# Side-chain requirements of a nanobody modelled against a BrnT family toxin

A phenylalanine stood out on a β-strand of the target, a bacterial BrnT family toxin. It shared the binding site with a tyrosine, a strand of aliphatic residues, several polar loops and part of a helix. Every structure and binding outcome described here came from computation, not experiment.

Target sequence: MPYKVKHGISFEEAQTVFYDNNALLIADPEHSNKNDNRFVMLGLSFNLRLLVVCHCYREGDIIRIISARKATKTEGKQYGGQL

Starting nanobody: EVQLVESGGGLVQPGGSLRLSCAASGFTFSSYAMSWVRQAPGKGLEWIGFINTGGITNYNPSLKSLVTISRDNSKNTLYLQMNSLRAEDTATYYCAKGGFIIPPGGNGAGPGYWGQGTTVTVSS

Here is the predicted structure of the unmutated complex.
């Protein structure tokens, strides 16, 4: 499935969130099934924006980024206020 | 290679306390957030909480009054202090590399590195 750009966040910026060692990995059971476990990564991009990056894992360990958006204020509080 | 080894589990009476440890190796421990999760027999994984690199903690609201997460970066060790233990706290407890949250209804699958777990049994 190709990356969805409707929120104005490039794939390249979304990828940088995975280098944030304080990022939160949140299981997403509402969008998951037995064959496709989806997750959200809540973390800082290299542009210092807090993003929510929807992704899944293929072949056990390959990350496929599905979409990205800016985090809400409530999600920012969950990240622990390190902005 | 990343290794996480939990310890400190065992049999404890209701109302008792227990401190679990997680020895970490194979990565720069001080540079990562760390998490605790648990799994009761026959149930899915339940999130307990995480601690970030700066020591800020966040807890599952249903467990917040019972648990405290801490870390000692000089010993590469993550801790979980549990108090006022109840029979429903019987579970295998796992530490995990990174900040990890499992909402209610999770199916027990999770990516990344976690240990083999340490079992806590709360029984009179």

Residues were numbered sequentially along each chain, without an antibody numbering scheme. In the starting model, binder G99 and I101 in CDR3 formed backbone hydrogen bonds with the target strand running from L24 to A27. CDR1 met target N21, and CDR2 met target N22 and L24. Each variant was built on and compared with the reference, meaning the best design up to that point.

1. G110M replaced a CDR3 glycine that only grazed target F39. The predicted verdict was a greatly improved binder. The methionine lay against target L25, A27 and F39, and its flexible, nonpolar side chain probably covered a hydrophobic patch that glycine had left open. This variant became the reference.

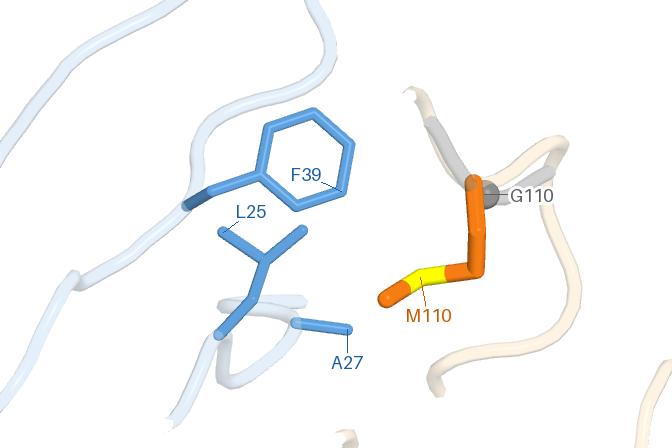
G110M beside target L25, A27 and F39, with the old side chain in gray, the new one in orange and target residues in blue. Here and below, any dashes link polar atoms that lie close in one sampled model; some don't hold up in repeat predictions, and the text doesn't count them.

2. Y32R+F100L changed a CDR1 tyrosine resting on target N21 and a CDR3 phenylalanine resting on target L25. In the model, the variant behaved as a compromised binder and was set aside. Both new residues kept the same partners, so the contacts did not explain the decline, and either mutation could have caused it.

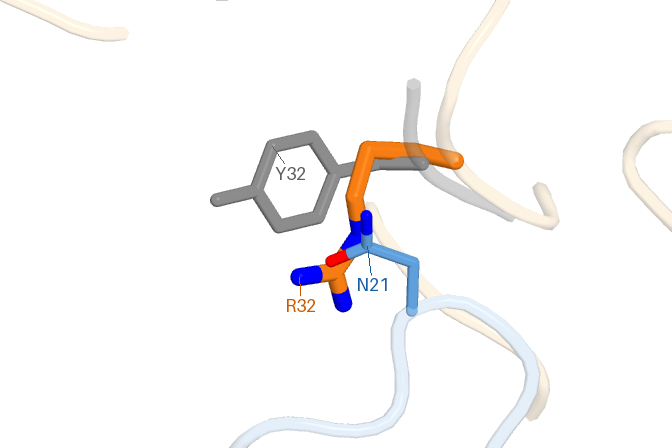
Y32R beside target N21.

3. P111L altered the CDR3 proline seated against target L25, F39 and Y57. Carrying it, the binder was predicted to attach far less firmly, and proline was retained. The leucine found no lasting hold on the target. Since leucine is also nonpolar, proline's compact ring or its restraint on the backbone was probably what mattered.

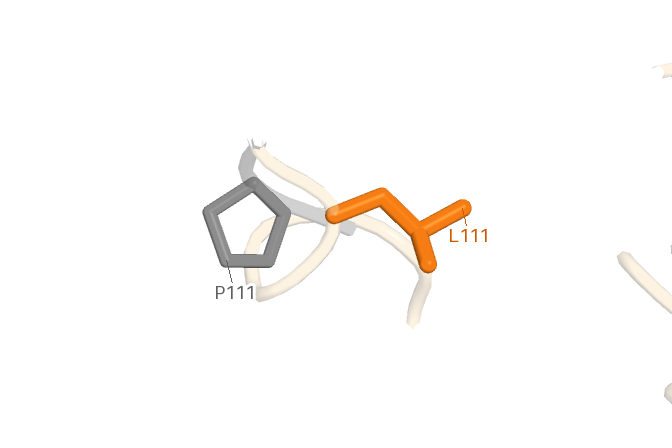
P111L, with the earlier binder laid onto the variant's pose.

4. I101M+M110V changed two CDR3 residues. Binder I101 had paired with the backbone of target L25 and A27 and touched I26 and Q78, while binder M110 had covered target L25, A27 and F39. Predicted affinity was severely compromised, and the pair was dropped. M101 kept the isoleucine's contacts and binder N107 gained a hydrogen bond to target N37, but V110 only brushed target L25 and F39. Valine's shorter reach was a plausible cause, although the mutations were not separated.

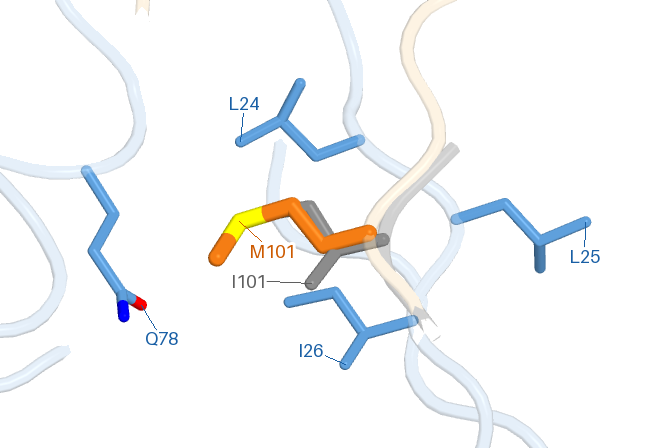
I101M among target L24, L25, I26 and Q78.

5. F50T removed the CDR2 aromatic ring that lay on target L24. The computed verdict was an impaired binder, so F50 stayed. Threonine scarcely reached L24, and binder M110 lost contact with target L25. A small polar side chain probably covered L24 less well than the broad ring had.

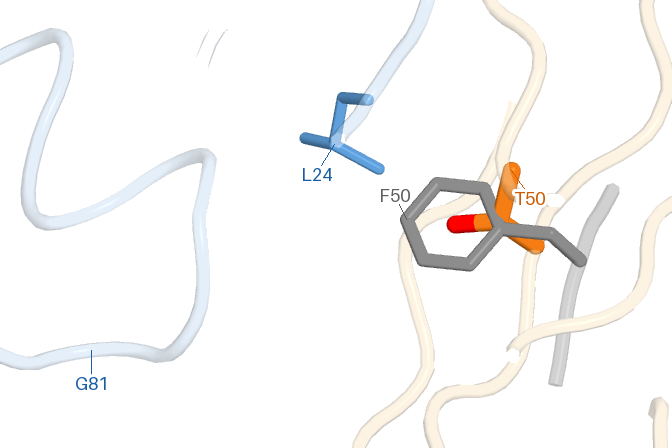
F50T with target L24 and G81.

6. P103Y replaced a CDR3 proline in contact with target I26, A27 and P29. The variant behaved as an improved binder in the model. Tyrosine lay against target I26 and D28, formed a backbone-to-backbone hydrogen bond with A27 and also hydrogen-bonded to Q78, although binder M110 lost contact with target L25. Unlike proline, tyrosine has a backbone NH to donate, which may have extended the strand pairing. P103Y joined G110M in the reference.

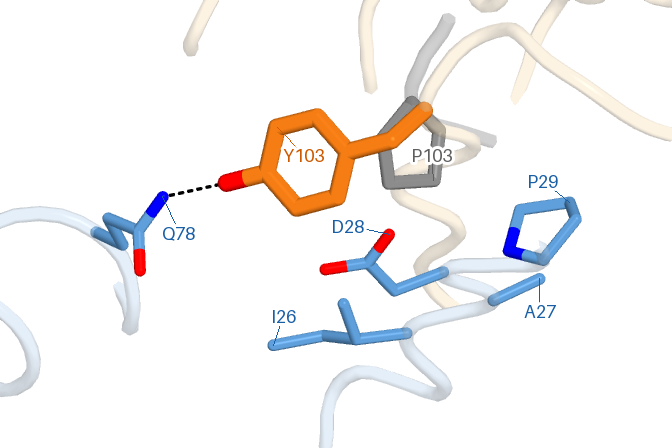
P103Y with target I26, A27, D28, P29 and Q78.

7. I101L substituted an isomer for the isoleucine that paired with target L25 and A27 and touched I26 and Q78. With this mutation, the binder was expected to attach much less firmly, and isoleucine was kept. The backbone bonds and the I26 contact survived, but target Q78 lost both its contact with this position and its hydrogen bond to binder Y103. Moving the side-chain branch outward apparently disturbed the fit between the target's strand and helix.

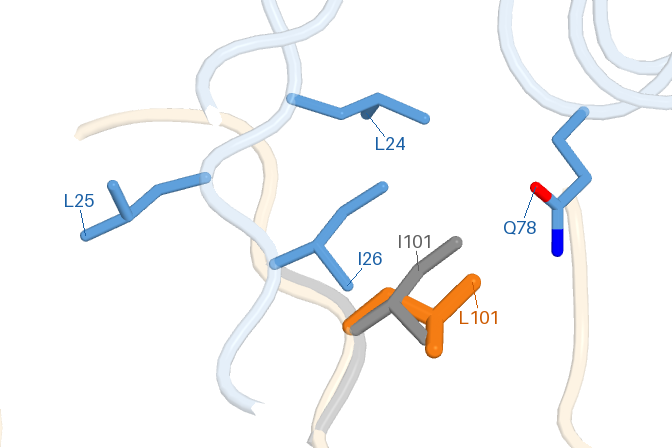
I101L among target L24, L25, I26 and Q78.

8. T53S+G108L changed a CDR2 threonine that touched and hydrogen-bonded to target N22, and a CDR3 glycine that skimmed target N37. Predicted affinity was improved. Serine preserved the hydrogen bonds, while leucine reached target A27, P29, N37 and F39. In CDR1, Y32 gained a hydrogen bond to target N21 and the A33 backbone bonded to target N22, while the S31 backbone lost its bond to N21. Either the added nonpolar cover or the rearranged polar network could have helped. Both mutations were carried into the reference.

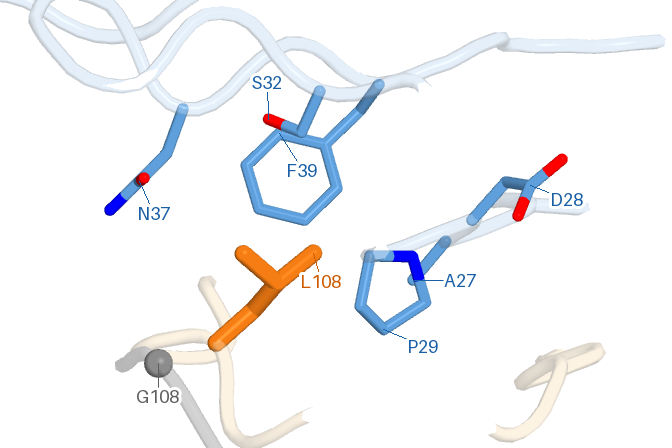
G108L with target A27, D28, P29, S32, N37 and F39.

9. N58L+Y103F removed polar groups from two binder residues that hydrogen-bonded to target Q78. N58 in CDR2 had bonded to its backbone, and Y103 had also engaged target I26, A27 and D28. The predicted verdict was a severely impaired binder, and neither mutation was kept. The variant could not be placed reliably on the target, so its contacts were unknown. Loss of the bonds to Q78 was a possible cause, with neither mutation singled out.

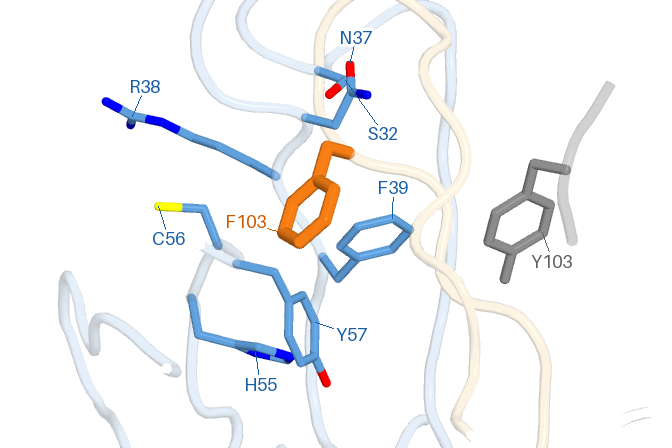
Y103F, with the variant laid onto the earlier design's pose, near target S32, N37, R38, F39, H55, C56 and Y57.

10. F50R put a charged side chain in place of the ring covering target L24. The modelled variant behaved as a badly compromised binder and was discarded. Arginine still touched L24 and added hydrogen bonds to the backbone of target Q78 and Y79, while binder L108 left target P29 and F39. Together with F50T, this suggested a preference for a large nonpolar group, with the new bonds perhaps failing to repay the cost of partly burying a charge.

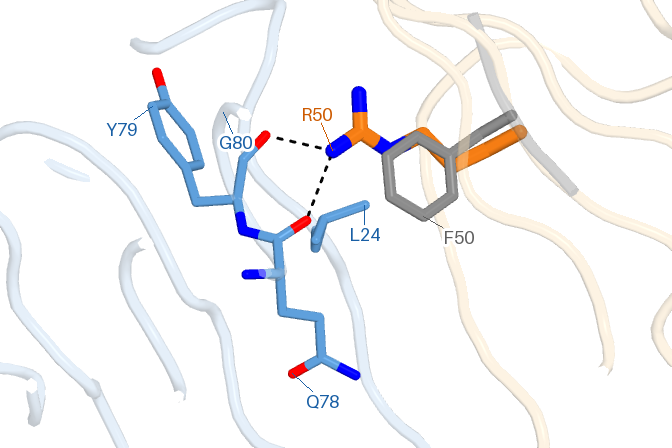
F50R with target L24, Q78, Y79 and G80.

11. Y103G+G105S changed the tyrosine engaging target I26, A27, D28 and Q78, and a CDR3 glycine at the fringe of target P29 and E30. Carrying both, the binder was predicted to hold far less firmly, so the reference stood. G103 made no persistent contact, and S105 only brushed P29. Binder N58, L108 and M110 also lost their respective contacts with target Q78, F39 and A27. Glycine at 103 may have loosened the whole loop, though a contribution from G105S could not be excluded.

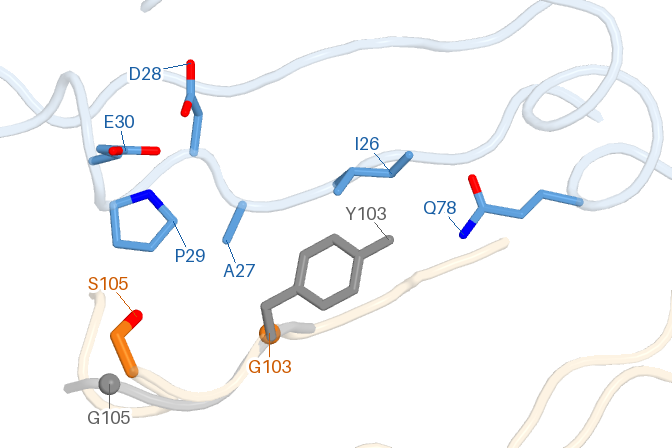
Y103G+G105S with target I26, A27, D28, P29, E30 and Q78.

12. L108P replaced the leucine spanning target A27, P29, N37 and F39. Computed affinity was essentially unaltered, and the reference kept leucine. Proline touched only P29. The leucine's wider contacts therefore seemed dispensable, unless proline made up for them by stiffening the loop.

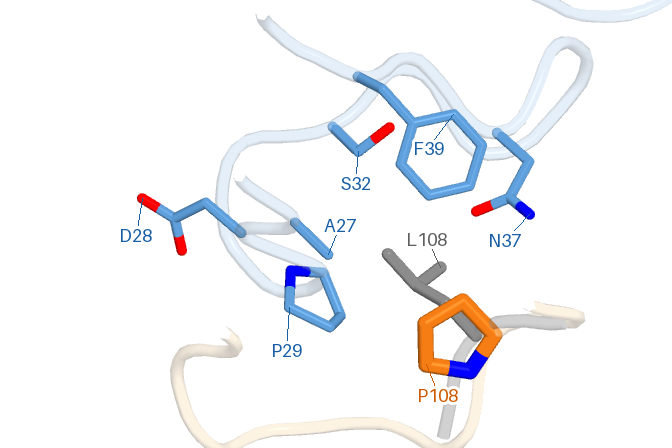
L108P with target A27, D28, P29, S32, N37 and F39.

13. N52T altered a CDR2 asparagine in marginal contact with target N22. The modelled verdict was an impaired binder, and asparagine remained. Both T52 and binder I56 now lay against target G80, gains that did not account for the decline. The β-branched threonine may have shifted CDR2 unfavorably.

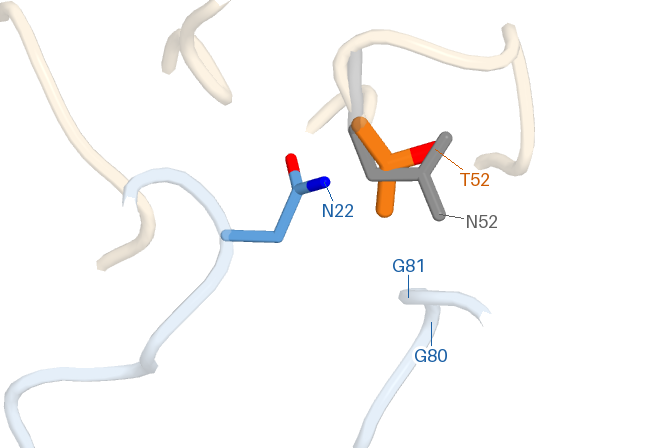
N52T with target N22, G80 and G81.

14. G99W placed a bulky side chain on the CDR3 residue whose backbone paired with that of target L25. In the prediction, the variant behaved as a severely compromised binder and was not kept. No trustworthy binding arrangement emerged. There was probably no room for an indole where the two backbones approached so closely.

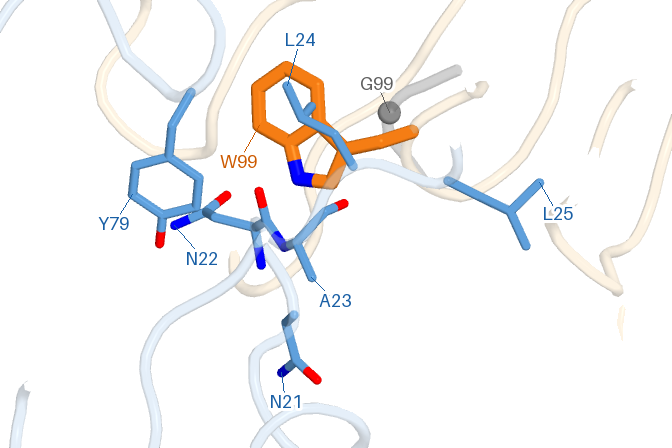
G99W, with the variant laid onto the earlier design's pose, near target N21, N22, A23, L24, L25 and Y79.

15. I101M+P111G changed the isoleucine that paired with target L25 and A27 and touched I26, and the proline on target L25, F39 and Y57. With these mutations, the binder was expected to attach far less firmly, and both were dropped. M101 kept the backbone bonds and touched target L24, I26 and Q78, but G111 lost its hold. Binder L108 also left target P29 and N37, and binder M110 left target A27. The resemblance to P111L pointed toward the missing proline without clearing I101M.

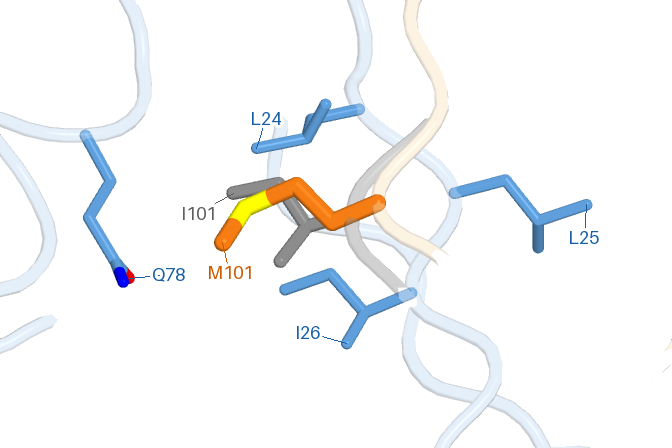
I101M beside target L24, L25, I26 and Q78.

16. S31R lengthened a CDR1 residue that lightly touched target N21 and N22. Predicted affinity was about the same, and serine was retained. The R31 backbone hydrogen-bonded to target N21, while binder Y32 lost its bond to that residue. The exchange may have balanced out, with the arginine side chain adding little.

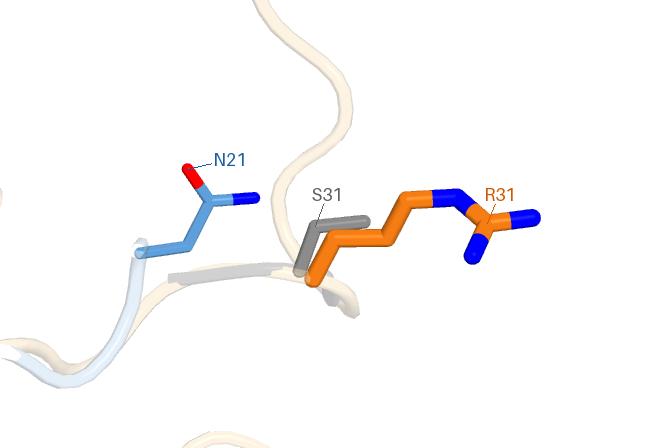
S31R beside target N21.

17. F50R+Y103L replaced the phenylalanine on target L24 and the tyrosine engaging target I26, A27, D28 and Q78. The computed verdict was a greatly impaired binder, leaving the reference unchanged. Arginine again touched L24 and bonded to the backbone of target Q78 and Y79, whereas leucine retained only the I26 contact. Because F50R alone had been very damaging, the cost of Y103L could not be judged.

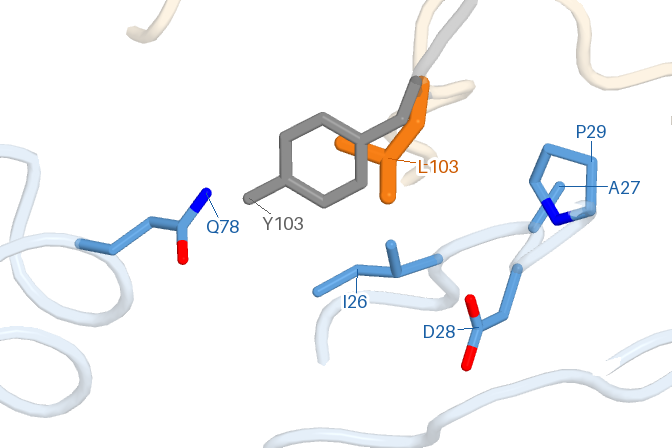
Y103L with target I26, A27, D28, P29 and Q78.

18. Y103N+P111I changed the same tyrosine along with the proline seated on target L25, F39 and Y57. The modelled variant behaved as a heavily compromised binder and was set aside. N103 kept only the backbone bond to target A27, and I111 reached F39 and Y57 but not L25. Binder L108 lost target P29 and N37, and binder M110 lost target A27. Thinner packing along CDR3 was the likely cause, and either mutation could have contributed.

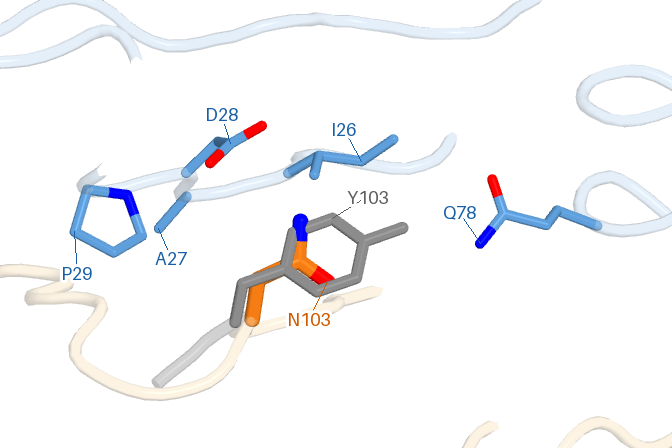
Y103N with target I26, A27, D28, P29 and Q78.

19. P104Y replaced a CDR3 proline that only skirted target P29 and E30. Carrying it, the binder was predicted to attach less firmly, so proline stayed. Tyrosine merely grazed P29. Such slight contacts explained little, and the proline may instead have served to shape the loop.

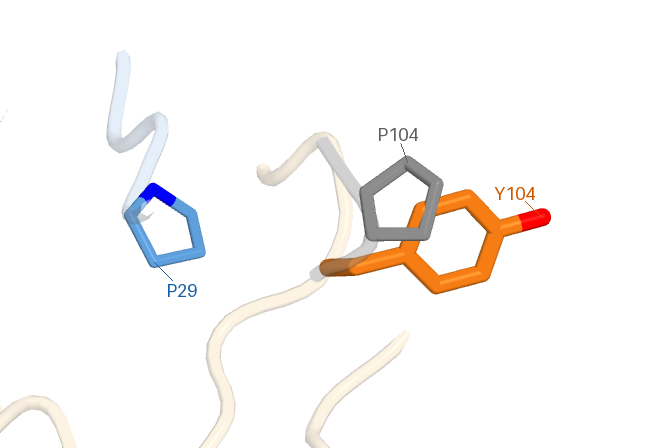
P104Y beside target P29.

The best design overall was variant 8, which carried T53S+P103Y+G108L+G110M. It was predicted to bind far better than the starting nanobody, and its interface was modelled with confidence.

Final sequence: EVQLVESGGGLVQPGGSLRLSCAASGFTFSSYAMSWVRQAPGKGLEWIGFINSGGITNYNPSLKSLVTISRDNSKNTLYLQMNSLRAEDTATYYCAKGGFIIYPGGNLAMPGYWGQGTTVTVSS

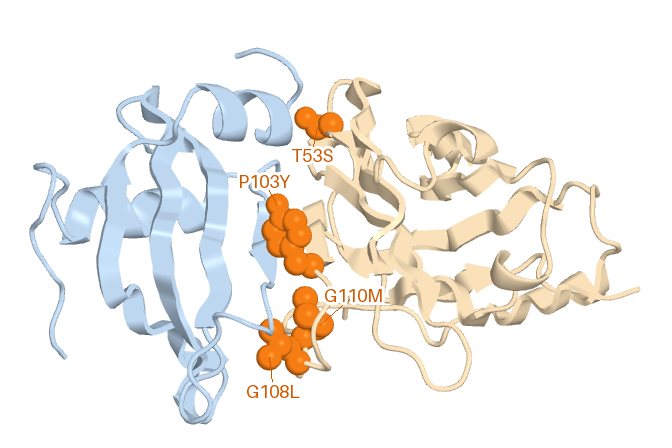
The whole final complex, with the target in pale blue, the binder in pale orange and the side chains that differ from the start as orange spheres.

The predictions favored a binder that paired its CDR3 backbone with target L25 and A27 and surrounded that pairing with well-fitted, largely nonpolar side chains. On the binder, this meant glycine at 99, isoleucine at 101, and tyrosine at 103 to reach target I26 and Q78. The patch around target F39 was best served by a long hydrophobic methionine at binder position 110 and a proline at 111, while 108 accepted leucine or proline. Target L24 favored the ring of binder F50. Binder Y32, A33 and S53 supplied hydrogen bonds to target N21 and N22, and binder N58 bonded to target Q78.

The predictions disfavored bulk at binder position 99, leucine at 101, a small polar or charged residue at 50, threonine at 52, and the tested replacements of P104 and P111. Added contacts did not by themselves predict tighter binding, and the favored designs kept the strand pairing and its close hydrophobic fit intact.